The surface our binder covers is a patch of beta strands and an adjoining loop on a DUF4926 domain-containing protein from Cyanobacteriota. It is rich in acidic side chains, with a tyrosine, a methionine and several small residues among them.

Here is the target: MNIQYPLFSQVVLTQDLPQHNLKRGEVGTIVEHYPMAEGEDGYSLEGFDVPEVTIEVAASQIVSLPRWQKEEIILTKLRQLSETRLLQIEDYLDFLWQKEKSEEKSA

We start from this helical minibinder of 92 residues: SLLDLIKEQAQNPNPLAIFKPFRIIRRAFPKEAQEEISKLTKEYLSGKISIDEFLEKFKKLAKEVGFKGEKELEEALKKHKKEVEEAEAANN

Folding the sequences together gives this model.
């Protein structure tokens, strides 16, 4: 909806694509963008280790590689935190969430 | 016919079945025409033109460039249609 992926940027599958024998977490490169009036935009991706040279996905089936990496690091650390530290993280996330809502309103 | 296949697949209610036909169509053309096909596709997908307007402009461009890949394009679109039907059957 809000995010458009630049041509030739790297993206990561957020879900399995069994019809292509591809799994969540595999990395591809955007080679074409299909803007839609209604519904999700589409993208053509290349660079997977599969017989199809190019595959098409909807925007919700991908995320940028940098965001994927950041989210994975954060999740790995969250899973290892003590309950006390997890509560502190929750408070900080609440603060950031309220700040983001405030900035959306004024921007 | 080729135009009938394009019309059918451009209006497929399955969102995952919409984008590949347009890639197939674009890549069937010589490289110098591919940007124009891409612009036409974006106009249709973004709602600026109807499917009938898309098909009319597609026909004009194909004639202008002496497009000779009709049979191959038709076969590729039929293959895609079969793949979609097989994928839908496998979901149950």
């Amino acid at each position: 909806m809000n995010i458009q992926y630049p041509l030739f940027s790297q993206v990561v599958l957020t879900q399995d694509l069994p019809q292509h024998n591809l799994k969540r977490g595999e990395v591809g490169t955007i080679v074409e963008h299909y803007p839609m009036a209604e519904g999700e935009d589409g993208y053509s991706l290349e660079g997977f280790d599969v017989p199809e040279v190019t595959i098409e996905v909807a925007a919700s089936q991908i995320v940028s590689l940098p965001r994927w990496q950041k989210e994975e690091i954060i999740l790995t650390k969250l899973r290892q935190l003590s309950e006390t530290r997890l509560l502190q993280i929750e408070d900080y996330l609440d603060f950031l969430w309220q700040k983001e809502k405030s900035e959306e309103k004024s921007a | 016919s080729l135009l009938d296949l394009i019309k059918e697949q451009a209006q497929n209610p399955n969102p995952l079945a919409i984008f590949k036909p347009f890639r197939i169509i674009r890549r069937a053309f010589p490289k110098e025409a591919q940007e124009e096909i891409s612009k036409l596709t974006k106009e249709y997908l973004s709602g600026k033109i109807s499917i009938d307007e898309f098909l009319e402009k597609f026909k004009k461009l194909a004639k202008e460039v002496g497009f000779k890949g009709e049979k191959e394009l038709e076969e590729a679109l039929k293959k895609h249609k079969k793949e979609v039907e097989e994928a839908e059957a496998a979901n149950n």

Every structure and outcome here is a prediction, with no binding experiment behind it.

On the binder's second helix, F19 rests against the target's Y34, M36, G42 and E56, while R23, R26 and R27 pair with target glutamates. On its third helix, K42 and L45 meet the target's stretch from Y34 to A37. We compare each variant with the best design so far, the baseline.

We begin with F19R, which is predicted to be very harmful. The phenylalanine lies against the target's Y34 and M36, and with arginine in its place the binder can no longer be reliably positioned. A positive charge might seem suited to an acidic target, but it probably cannot replace a broad nonpolar ring at this spot. We keep the starting design.

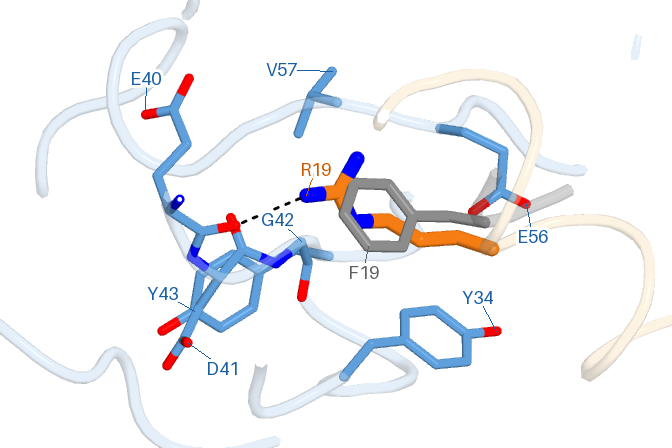
F19R, with the old side chain in gray, the new one in orange, and target residues including Y34, D41 and E56 in blue. In every panel, a dashed line is a polar contact in that particular model; the text goes by what most predictions agree on, which may be fewer bonds.

K78E, on the binder's fifth helix, is computed to be favorable. Neither lysine nor glutamate makes a lasting contact with the target, so the interface does not explain the gain. A change in charge balance within the binder is one possibility. K78E joins the baseline.

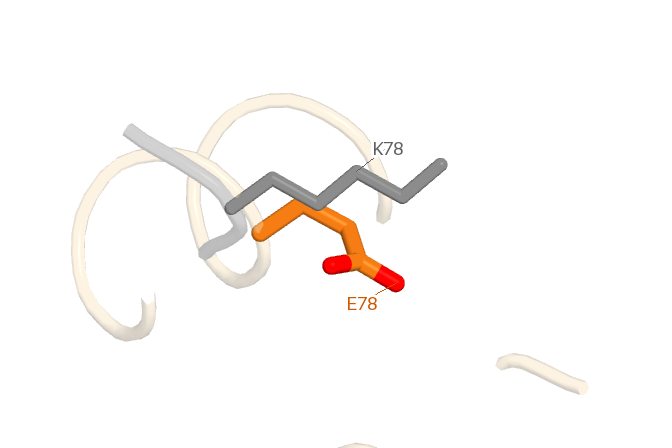
K78E, with no target residue near enough to be drawn.

With F19H, predicted affinity is far lower. The baseline phenylalanine touches the target's Y34, M36, D41, G42 and E56, whereas the histidine variant has no dependable binding arrangement. Histidine is aromatic but smaller and more polar, which suggests that ring size and nonpolar surface matter here. We set it aside.

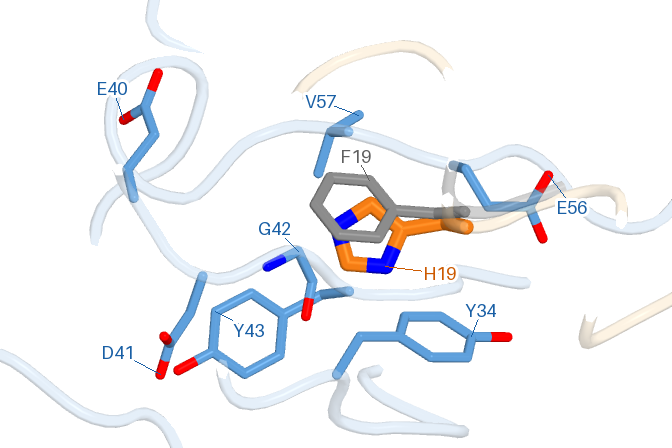
F19H, overlaid on the earlier design's pose, beside target Y34, G42 and E56.

One helical turn along, R23M is computed to be strongly unfavorable. The arginine forms a salt bridge with the target's E56 and a hydrogen bond to the backbone of T54, resting against both. With methionine, the complex becomes uncertain. Methionine keeps much of the length but lacks the charge and hydrogen-bond donors, a likely reason for the loss. R23 stays.

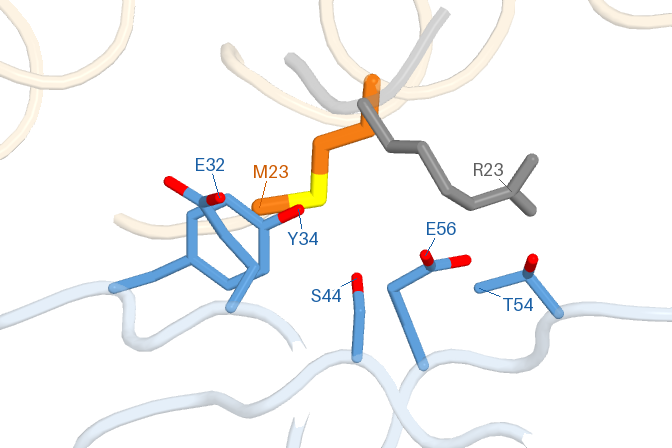
R23M, superimposed on the earlier design's pose, near target S44, T54 and E56.

Next comes R27E, and predicted affinity is about the same. The salt bridge to the target's E46 and the hydrogen bond to T54 disappear, leaving glutamate just grazing T54. Meanwhile, the target's E32 trades its salt bridge with binder R26 for one with K42, and binder S46 settles against target P35. These shifts may compensate, and the baseline is unchanged.

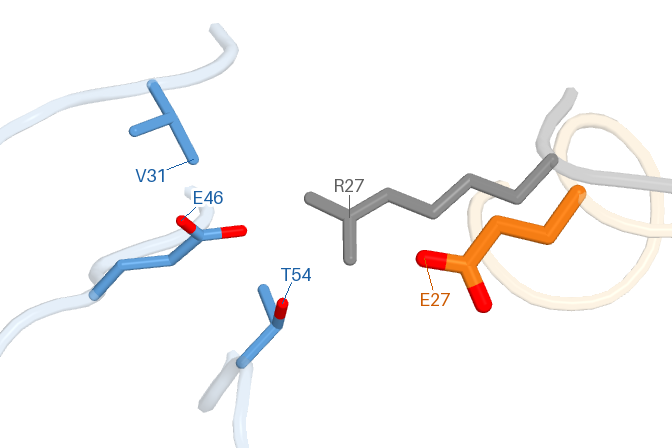
R27E, with target V31, E46 and T54.

F19Y is predicted to be harmless, though no real help. Tyrosine preserves the phenylalanine's contacts, reaches the target's V57 and A58, and hydrogen-bonds to the backbone of E40 and D41. Perhaps the cost of drawing its hydroxyl out of water offsets those additions. We do not carry it forward.

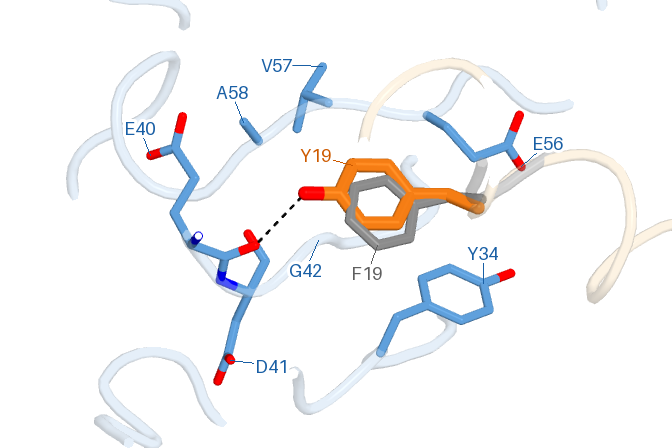
F19Y, among target residues including Y34, E40, D41, V57 and A58.

With F19W, predicted affinity is higher. Tryptophan retains the contacts with the target's Y34, M36, D41, G42 and E56 and extends to V57 and A58. Tyrosine reaches those residues too, so the advantage plausibly comes from the larger ring system covering the patch more fully, with no hydroxyl to bury. The baseline now holds K78E and F19W.

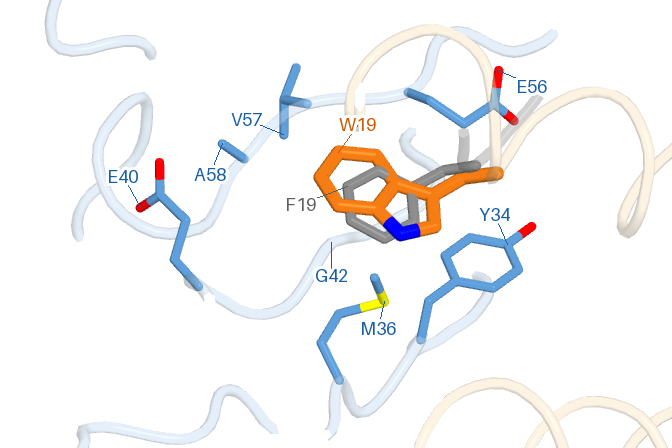
F19W, with target residues including Y34, M36, E56, V57 and A58.

On the third helix, S46Y is predicted to be severely harmful. Serine only brushes the target's P35, M36 and A37, and with tyrosine no trustworthy placement of the binder emerges. There may be too little room for a bulky ring so close to this loop. We keep the serine.

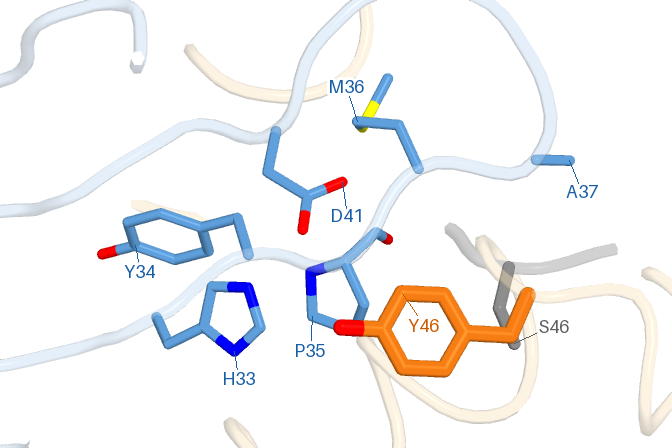
S46Y, laid over the earlier design's pose, beside target P35, M36 and A37.

P15E, on the second helix, is computed to be neutral. Proline has no persistent target contact, while glutamate skims the target's E38, G39 and E40, an acidic stretch unlikely to attract it. Binder S46 also gains a backbone hydrogen bond with target P35, without any net benefit. P15 remains.

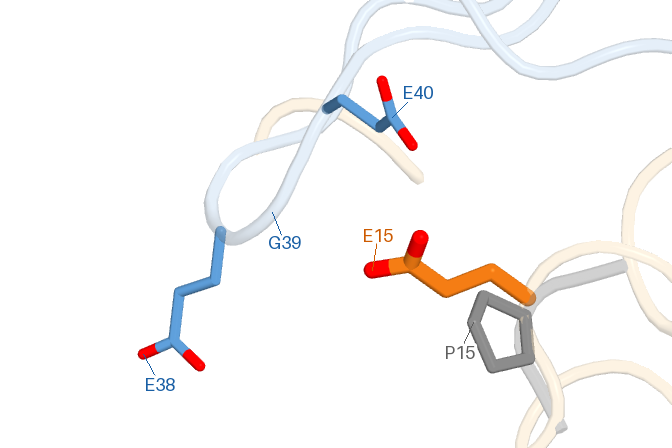
P15E, next to target E38, G39 and E40.

For K20L, predicted affinity is much lower. Lysine makes only glancing contact with the target's E52 and E56, while leucine sits against E56. A nonpolar group could hinder that carboxylate's access to water, but the contacts do not account for so large a loss. The baseline keeps its lysine.

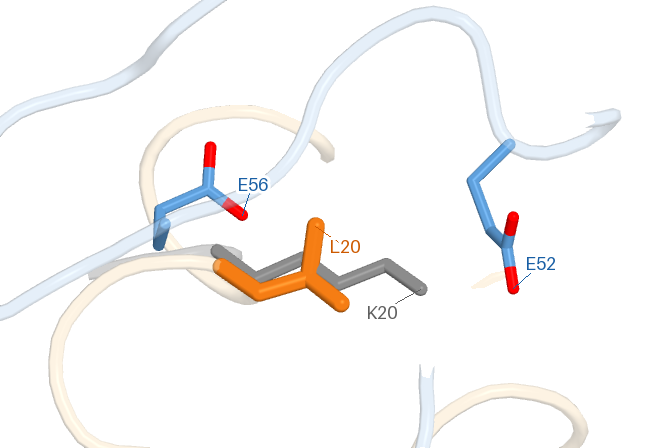
K20L, with target E52 and E56.

At the neighboring position, P21M is predicted to be helpful. Neither residue stays in contact with the target, although binder S46 gains a backbone hydrogen bond to target P35. That bond also appears with P15E, so it is unlikely to be the whole explanation. Proline lacks the backbone NH that helices use for hydrogen bonding, and replacing it may steady the helix carrying W19 and R23. P21M enters the baseline alongside K78E and F19W.

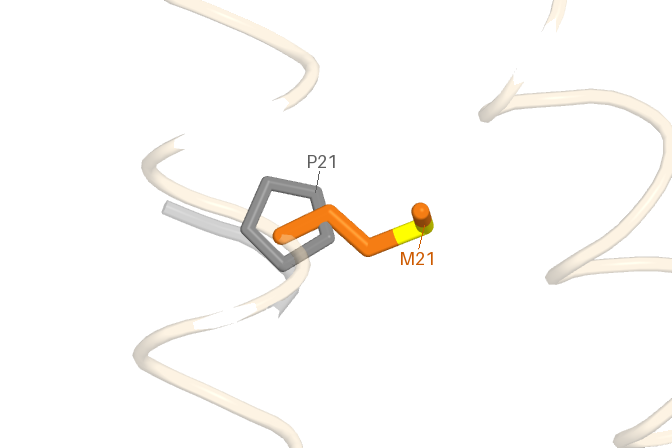
P21M, with no target residue within drawing distance.

S38L, on the third helix, is computed to be unfavorable. Serine hydrogen-bonds to the target's E32, whereas leucine can only lean against it. Binder R26 also loses both its salt bridge and its packing with E32. The likely lesson is that this glutamate prefers polar neighbors, and we retain S38.

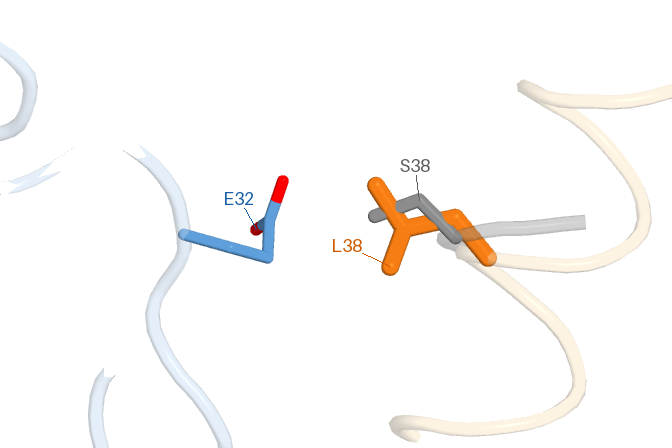
S38L, beside target E32.

With R23I, predicted affinity is far lower. In place of arginine's bonds to the target's E56 and the backbone of T54, we get no well-defined complex. Short, branched isoleucine fares like flexible methionine, which strengthens the inference that the charged, hydrogen-bonding tip is what counts. R23 stays again.

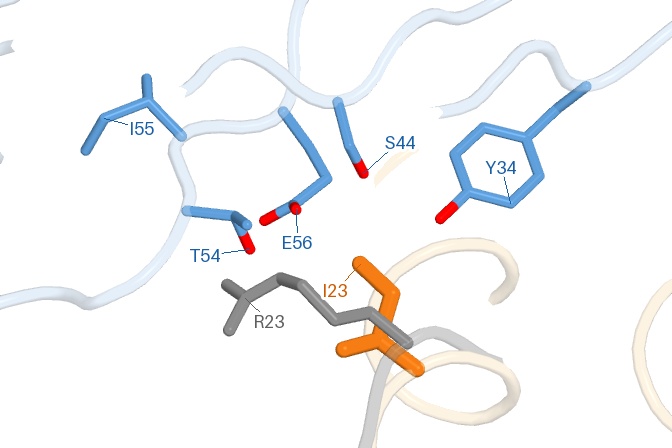
R23I, near target residues including Y34, T54 and E56.

K20E is predicted to be harmless, with no gain either. Lysine's light touch on the target's E56 gives way to two negative charges close together, and binder R26 loses its salt bridge to target E32. Since charge reversal is tolerated, losing the positive charge cannot by itself explain K20L. This position may simply prefer a polar residue. The baseline stands.

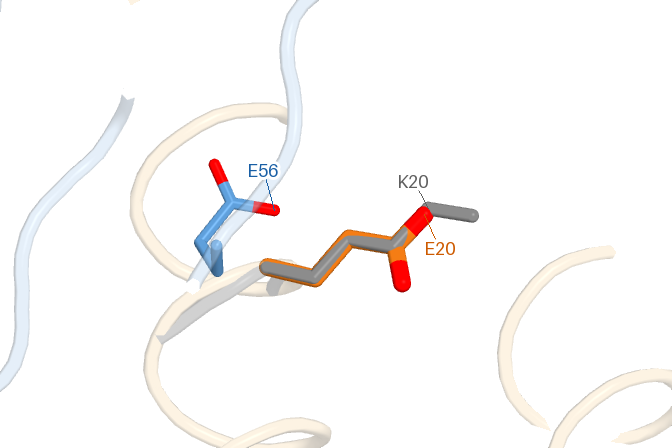
K20E, beside target E56.

R27Q leaves predicted affinity essentially level. Glutamine keeps the hydrogen bond to the target's T54 but gives up the salt bridge with E46. Together with R27E, this suggests that the bridge is dispensable, so two arginines with similar contacts, R23 and R27, can differ greatly in importance. We keep R27.

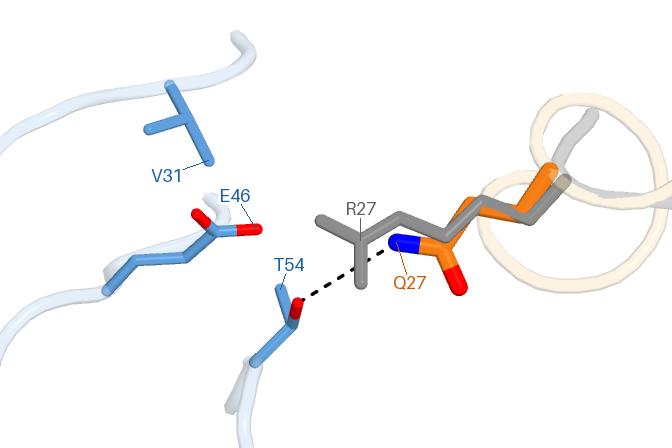
R27Q, with target V31, E46 and T54.

L16F, on the second helix, is computed to be neutral. Leucine already lies against the target's E56 and V57, and phenylalanine extends to A58 and Q61. As with F19Y, touching more of the target need not raise predicted affinity. L16 remains.

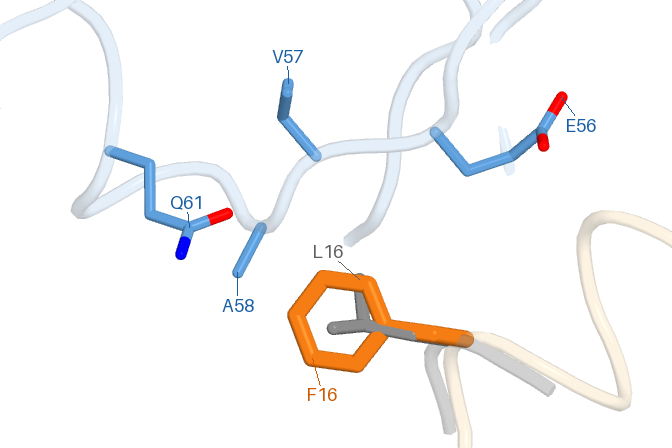
L16F, alongside target E56, V57, A58 and Q61.

The best design overall therefore carries F19W, P21M and K78E. Its interface is modelled with confidence, and its predicted affinity is far higher than that of the starting design.

Here is its sequence: SLLDLIKEQAQNPNPLAIWKMFRIIRRAFPKEAQEEISKLTKEYLSGKISIDEFLEKFKKLAKEVGFKGEKELEEALEKHKKEVEEAEAANN

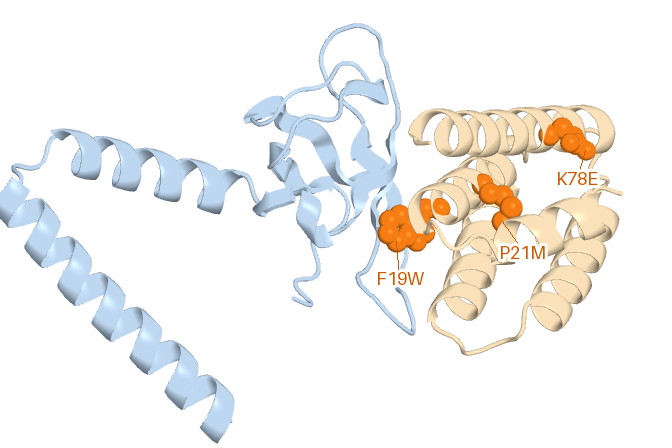
The whole final complex, with the target in pale blue, the binder in pale orange, and the side chains changed by F19W, P21M and K78E as orange spheres.

So what does this target want from a binder? The predictions favor a large, mostly nonpolar aromatic at binder position 19, with tryptophan the best of those tried, spanning the target's Y34, M36 and E56 through A58. They also favor arginine at position 23, engaging the target's E56 and the backbone of T54.

Around these anchors, they favor a hydrogen-bonding residue at binder position 38, facing target E32, and a small one at 46, where the backbones of L45 and S46 bond to the target's loop. Binder positions 15, 16 and 27 tolerate the substitutions tried. Away from the interface, methionine at 21 and glutamate at 78 are preferred.

What the predictions advise against is arginine or histidine at 19, nonpolar replacements at 20, 23 and 38, and a bulky ring at 46.